Side-chain replacements in an antibody Fv against a Saccharibacillus DUF1292 protein

The target was a DUF1292 domain-containing protein from Saccharibacillus, or possibly one domain of it: MDIKIVNARMERMEDKSYKGKVEAEVTGHKEPYELTIYSKSGDMWEYSLHFLKQPGPEEEILAFEEFIENDGEAFDTLVDAAWDTMEPAGDEA

The starting antibody Fv was: VH: EVTLKESGPALVKPTQTLTLTCTFSGFSLSIDGVGAGWIRQPPGKALEWLANINFYGNIFYNPSLKNRLTISKDTSKNQVVLTMTNMDPVDTATYYCARIQNSNFSVWGQGTMVTVSS VL: DIQMTQSPSSLSASVGDRVTITCLASEDVFIFLAWYQQKPGKAPKLLIYAASVLKSGVPSRFSGSGSGTDYTLTISSLQPEDFATYYCQQALIPPKTFGGGTKVEIK

Co-folded model of the target and the binder:
Amino acid sequence: MDIKIVNARMERMEDKSYKGKVEAEVTGHKEPYELTIYSKSGDMWEYSLHFLKQPGPEEEILAFEEFIENDGEAFDTLVDAAWDTMEPAGDEA
Amino acid sequence: EVTLKESGPALVKPTQTLTLTCTFSGFSLSIDGVGAGWIRQPPGKALEWLANINFYGNIFYNPSLKNRLTISKDTSKNQVVLTMTNMDPVDTATYYCARIQNSNFSVWGQGTMVTVSS
Amino acid sequence: DIQMTQSPSSLSASVGDRVTITCLASEDVFIFLAWYQQKPGKAPKLLIYAASVLKSGVPSRFSGSGSGTDYTLTISSLQPEDFATYYCQQALIPPKTFGGGTKVEIK
Repeated sequence: MDIKIVNARMERMEDKSYKGKVEAEVTGHKEPYELTIYSKSGDMWEYSLHFLKQPGPEEEILAFEEFIENDGEAFDTLVDAAWDTMEPAGDEA
Repeated sequence: EVTLKESGPALVKPTQTLTLTCTFSGFSLSIDGVGAGWIRQPPGKALEWLANINFYGNIFYNPSLKNRLTISKDTSKNQVVLTMTNMDPVDTATYYCARIQNSNFSVWGQGTMVTVSS
Repeated sequence: DIQMTQSPSSLSASVGDRVTITCLASEDVFIFLAWYQQKPGKAPKLLIYAASVLKSGVPSRFSGSGSGTDYTLTISSLQPEDFATYYCQQALIPPKTFGGGTKVEIK
């Protein structure tokens, strides 16, 4: 599955949690996607996948969900794309 | 088609340990990244979340149950297992297992009724 | 813990009516919000996830909306098969709490 990350951002919330947004296109799929990603502390992440603008085929979003959860690297790549957009307050520790 | 089925005792005495199994069909726990969770419902009452094991293998428990819960995968039997210690009559409920996908319970078992009484 | 307040607890409506059920979270759940339908004697069924994404096989008369703490399930034209109890759930952080449920009865 070929994924193109079109846009990504990560925000440190007032309560020091993290919320990210990743806009992605999947080659051969009809509609683009957005992931909302969240971590209370930055070490354990949840995601919510939905169509970016208008509903596309459910079989395609289900295939993308399965790829994210089964690939072993896909989710980490999506999280890193958003994480890497944060300001340098994320010094190497 | 993925299906789930709960199995375990219908009757448990107070203080005993309940062990419930959730058997997956149409999917392999040893090959695929699959999350699963347990939810219960006392008769005539709302749903109560118990535990999750997610696609990464991370485990979460309902903190109100004071470490009475253990969830695990048994990939050799294609099962997810819930153990709940020190059962009490207030724990009488229908117990459901469900597949977790995209942080949600996408497919549910039919449920198994567990009655706790002397 | 995130508390989920669902309203109303029950309602009665006629076939063809527009029905709205609300779910309030005690803090922002960032669209990590699902809706489930449960018919008597049956397991719950996922209707909507990510606040607004309709699960396959769910009729288009169902829709979800909301953001932040305020979420809504709408049935645009109630059908006889829609009498059930509806639950919202936040899926952001453990405990993954459910709302108290809304029982929908058809007149």

The site combined a target strand surface, including K19, T36, Y38 and E46 to H50, with acidic helices bearing E58, E65, E66, E69 and D76. Numbering is sequential along each chain. All structures and binding effects were computed, and experiments might show otherwise.

The first mutant, heavy-chain Q101R, changed a CDR-H3 glutamine that grazed target L62, E65, E66 and E69. It was predicted to be tolerated, with no real gain, so the starting Fv remained the baseline. Arginine formed a salt bridge with target E65, but light-chain Y49 lost its hold on that glutamate, suggesting an even trade.

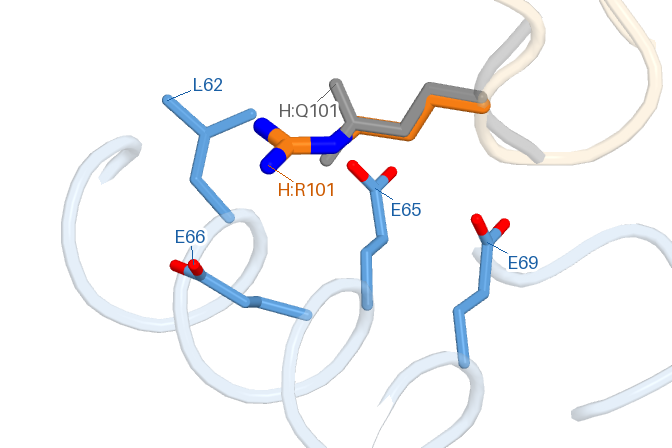
Heavy-chain Q101R, old side chain gray and new orange, with target L62, E65, E66 and E69 in blue. These views use one predicted model apiece and draw its polar contacts as dashes; the text goes by what most predictions agree on, which may be fewer bonds.

Light-chain Y49W replaced a framework tyrosine that lay against target E65 and hydrogen-bonded to it. Predicted binding was weaker. Tryptophan leaned on target I61 instead, and heavy-chain N102 and S103 lost side-chain hydrogen bonds, so the larger ring may have disturbed CDR-H3.

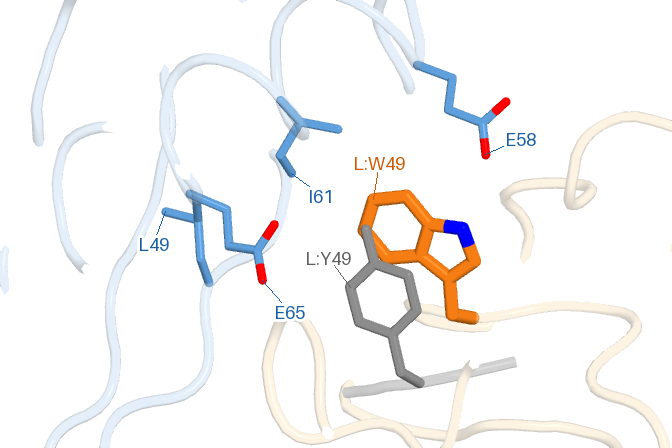
Light-chain Y49W with target L49, E58, I61 and E65.

Heavy-chain S103Y altered a CDR-H3 serine hydrogen-bonded to target E46 and the Y47 backbone. It was predicted to be severely damaging. No reliable complex emerged; a ring probably could not fit where serine approached the strand.

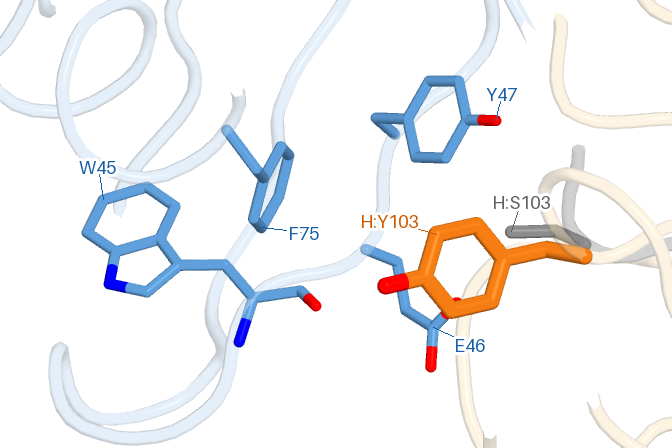
Heavy-chain S103Y, overlaid on the earlier pose, with target W45, E46, Y47 and F75.

Heavy-chain Y56R and N102S came together. The CDR-H2 tyrosine had touched target F75 and hydrogen-bonded to D76, while the CDR-H3 asparagine engaged target Y47, L49, E65 and E69. This mutant was a better predicted binder and became the baseline. Arginine paired with target D76, serine kept bonds to L49 and E65 while adding a backbone bond to Y47, and light-chain D28 gained a salt bridge with target K19. Charge pairing and a closer fit to the strand may both have contributed.

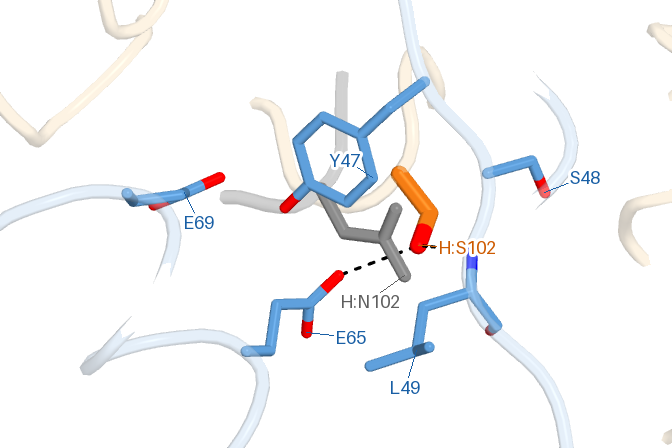
Heavy-chain N102S with target Y47, S48, L49, E65 and E69.

Heavy-chain S102K changed that new serine, alongside light-chain F32Y at a CDR-L1 ring resting on target T36, Y38 and E46 to S48. The pair was expected to hurt badly. Its placement was uncertain, but either the long lysine or the added hydroxyl could have crowded the strands.

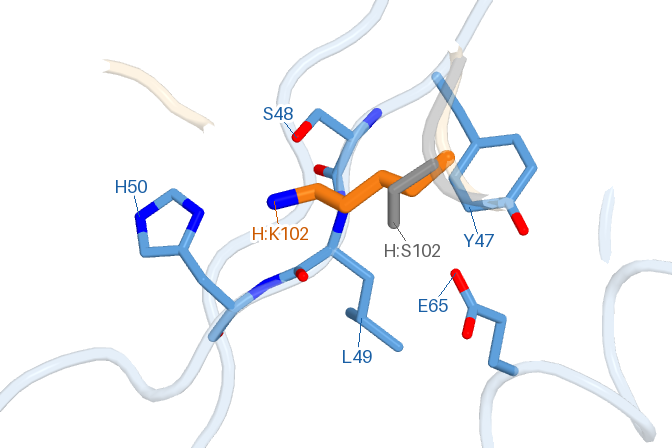
Heavy-chain S102K, overlaid on the earlier pose, with target Y47, S48, L49, H50 and E65.

Heavy-chain F55M and light-chain L92S replaced a CDR-H2 ring against target Y47, E69 and F75 and a CDR-L3 leucine against target Y38. Predicted binding was far weaker. Without a dependable structure, lost hydrophobic packing was only a plausible explanation.

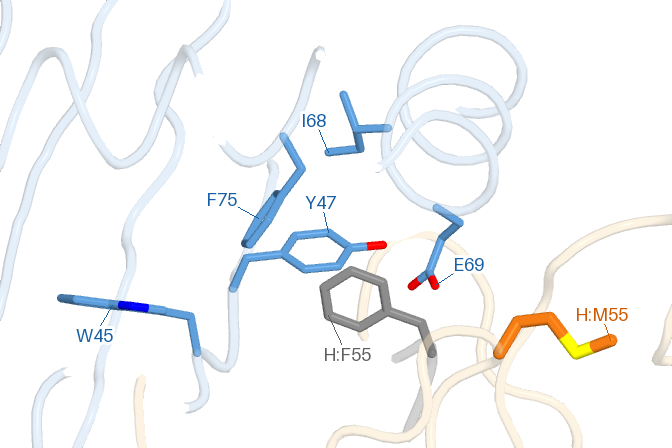
Heavy-chain F55M with target W45, Y47, I68, E69 and F75.

Light-chain Y49M revisited the framework tyrosine, now hydrogen-bonded to the target L49 backbone. It was predicted to diminish binding. Methionine found no lasting contact and, like tryptophan, lacked the hydroxyl that seemed to suit this position.

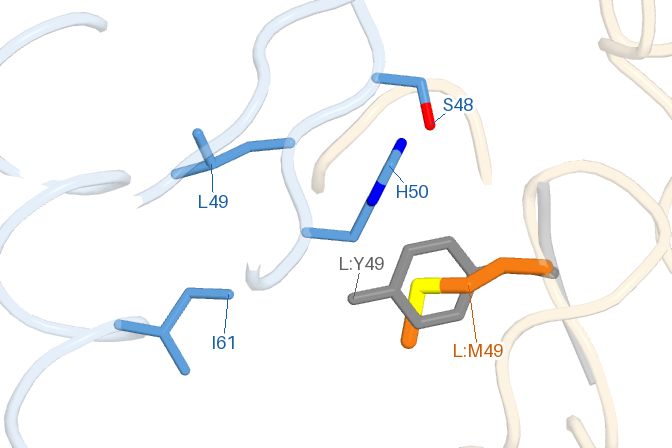
Light-chain Y49M with target S48, L49, H50 and I61.

Heavy-chain N54K changed a CDR-H2 asparagine that only brushed target W45 and E46. The mutant was a poorer predicted binder. Lysine formed a salt bridge with target E46, but heavy-chain R56 lost target D76, and heavy-chain F55 left target Y47 and F75. The new pairing apparently cost more than it supplied.

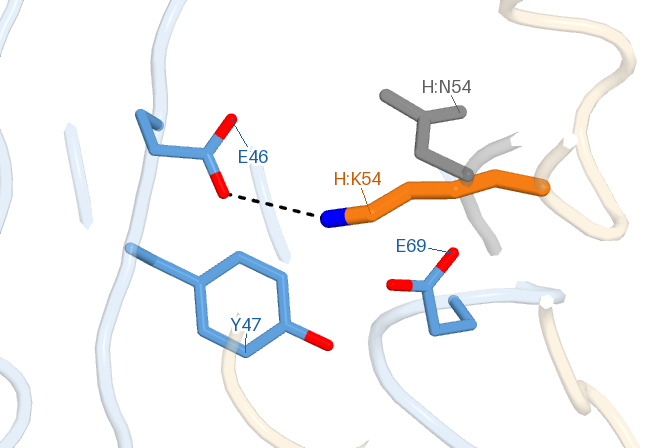
Heavy-chain N54K, with the old binder overlaid on the new pose, beside target E46, Y47 and E69.

Light-chain L92H replaced only the leucine lying against target Y38. It was predicted to be highly damaging. Histidine made no stable contact, and light-chain D28, F30 and F32 lost interactions too, suggesting that the nonpolar leucine helped seat the surrounding patch.

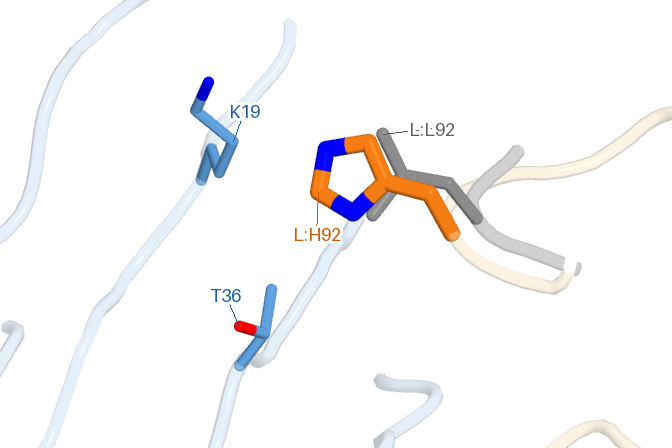
Light-chain L92H, with the old binder overlaid on the new pose, beside target K19 and T36.

Heavy-chain S102G removed the side chain from the residue engaging target Y47 to L49 and E65. Predicted binding weakened. Glycine offered just a backbone bond to target E69, so smallness alone seemed insufficient without a polar side chain.

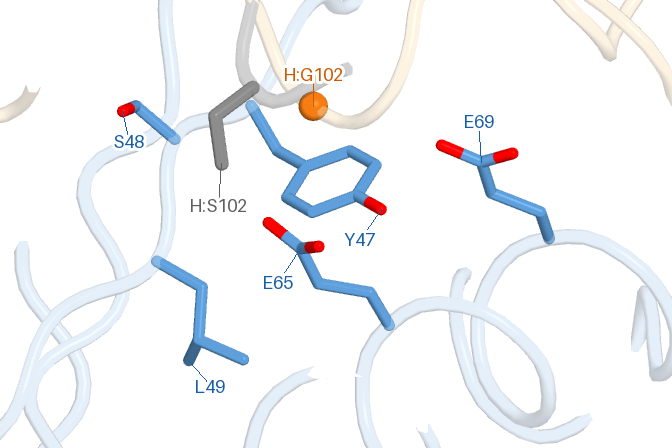
Heavy-chain S102G with target Y47, S48, L49, E65 and E69.

Heavy-chain R56Y and Q101G were combined with light-chain I31P. The old residues had, respectively, paired with target D76, hydrogen-bonded to E65 and touched T36. The result was a much poorer predicted binder. Tyrosine returned to target F75, glycine hardly reached E65, and proline met H50. Heavy-chain S102 also lost strand contacts, perhaps because glycine and proline altered the loop shapes.

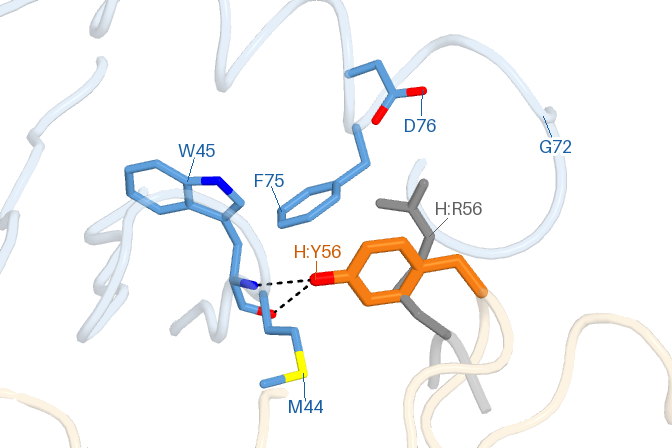
Heavy-chain R56Y with target M44, W45, G72, F75 and D76.

Heavy-chain R56L and I59K with light-chain I31G again changed the partners of target D76 and T36, plus a CDR-H2 isoleucine with no steady partner. They were predicted to diminish binding sharply. Leucine settled on target F75, lysine and glycine held nothing, and the Fv shifted. Losing the salt bridge to target D76 may have mattered, though no replacement was tested alone.

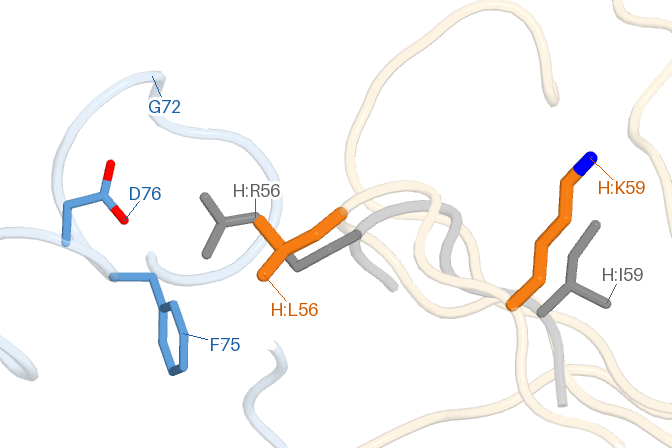
Heavy-chain R56L and I59K with target G72, F75 and D76.

Heavy-chain G33D altered a CDR-H1 glycine skimming target E69 and N70, while light-chain F32S replaced the ring spanning the strands. This combination was expected to hurt. In a shifted complex, serine hydrogen-bonded to target S48, probably a poor exchange for broad packing, and aspartate sat near the like-charged target E69.

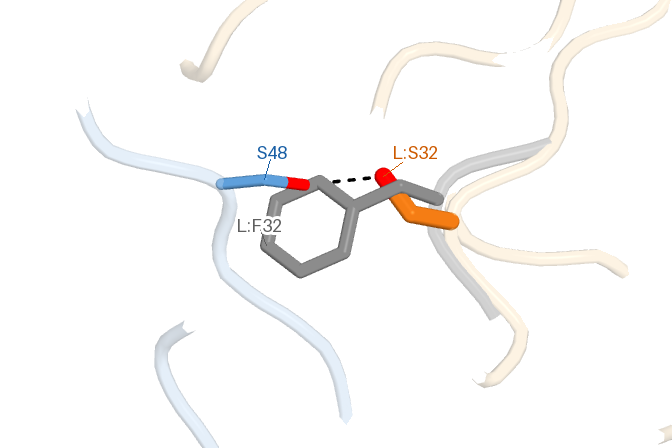
Light-chain F32S, with the old binder overlaid on the new pose, beside target S48.

Light-chain F30W and I31V changed CDR-L1 neighbors that both touched target T36, the phenylalanine also reaching K19 and K21. Predicted binding was weaker. Tryptophan kept the same partners, but valine moved to target H50, the Fv shifted, and heavy-chain S102 lost bonds to target Y47 and E65. Even conservative replacements could apparently unsettle another loop.

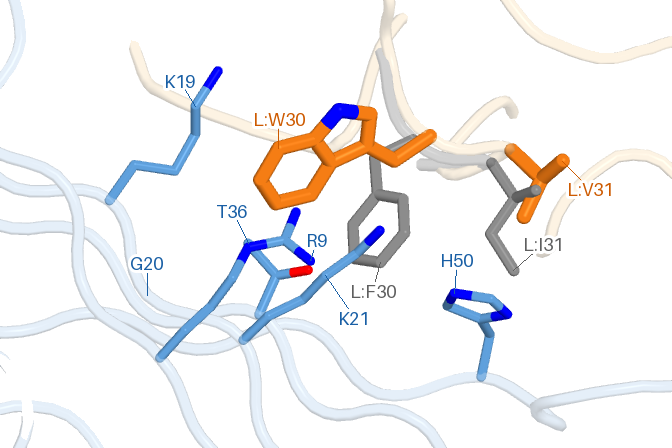
Light-chain F30W and I31V, with the old binder overlaid on the new pose, beside target K19, K21, T36 and H50.

Heavy-chain L29R replaced a CDR-H1 leucine that had no persistent contact with the target. It was predicted to boost binding and joined the baseline. Arginine formed salt bridges with target E66 and E69 and a hydrogen bond to N70. Its length and positive charge likely let it reach the acidic helix without sacrificing existing contacts.

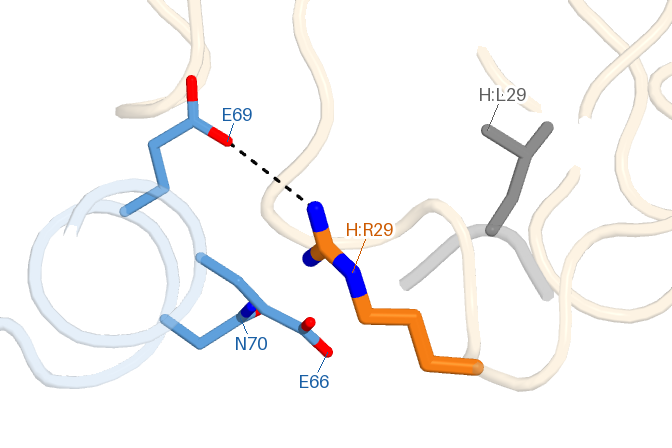
Heavy-chain L29R, with the old binder overlaid on the new pose, beside target E66, E69 and N70.

Heavy-chain S102D and light-chain S56I changed the serine between the target strand and E65, and a CDR-L2 serine hydrogen-bonded to target E58. Predicted binding was far weaker. Aspartate kept the bond to target L49 but placed negative charge beside E65, while isoleucine touched target E58 without bonding. Repulsion, the lost bond or both could have been responsible.

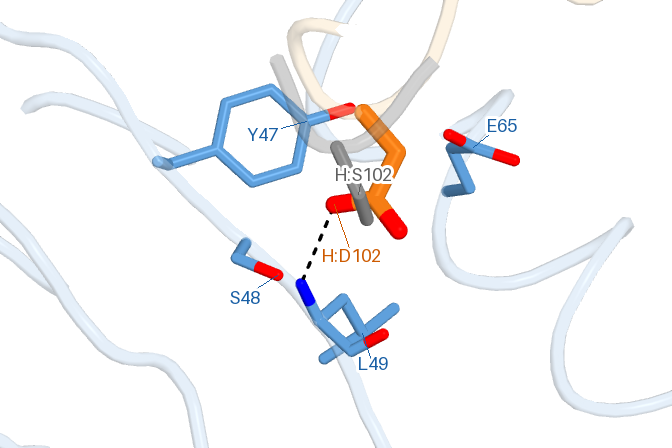
Heavy-chain S102D with target Y47, S48, L49 and E65.

Heavy-chain G33N and N58E came with light-chain A91T. The glycine had lightly touched target E69 and N70, the CDR-H2 asparagine lay on target M44, and the CDR-L3 alanine had no regular contact. The set was predicted to be advantageous and became the baseline. The new asparagine rested against target N70, glutamate stayed on M44, and threonine grazed E46, while light-chain F32 gained target I37. Added packing may explain the gain, but it could not be assigned to any one replacement.

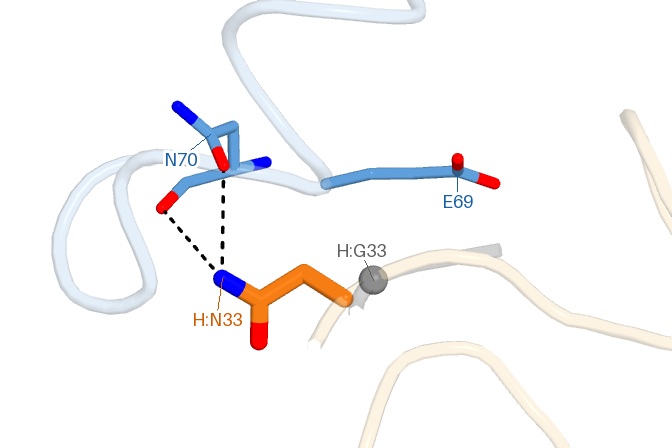
Heavy-chain G33N with target E69 and N70.

That mutant was the best overall and a far better predicted binder than the start, carrying heavy-chain L29R, G33N, Y56R, N58E and N102S with light-chain A91T: VH: EVTLKESGPALVKPTQTLTLTCTFSGFSRSIDNVGAGWIRQPPGKALEWLANINFRGEIFYNPSLKNRLTISKDTSKNQVVLTMTNMDPVDTATYYCARIQSSNFSVWGQGTMVTVSS VL: DIQMTQSPSSLSASVGDRVTITCLASEDVFIFLAWYQQKPGKAPKLLIYAASVLKSGVPSRFSGSGSGTDYTLTISSLQPEDFATYYCQQTLIPPKTFGGGTKVEIK

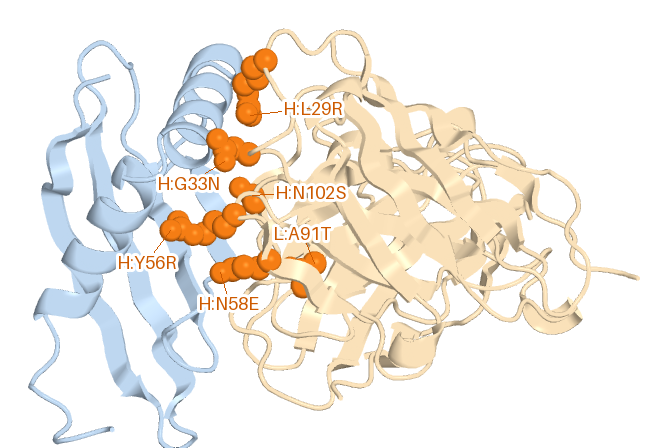
The final complex, target pale blue and binder pale orange, with side chains that differ from the start as orange spheres.

Against this target, the predictions favored small, neutral hydrogen-bonding residues at heavy-chain 102 and 103, where CDR-H3 met the target strand and E65. Around them, they favored keeping hydrophobic packing from heavy-chain F55 and light-chain F30, I31, F32 and L92, and the hydroxyls of light-chain Y49 and S56, although of these only L92 and Y49 were varied alone. Arginines at heavy-chain 29 and 56 suited target E66 and D76, with the cleaner evidence at 29. The predictions argued against bulk, charge or glycine at the central serines, polar substitutes in the hydrophobic patch, and new salt bridges that displaced existing contacts.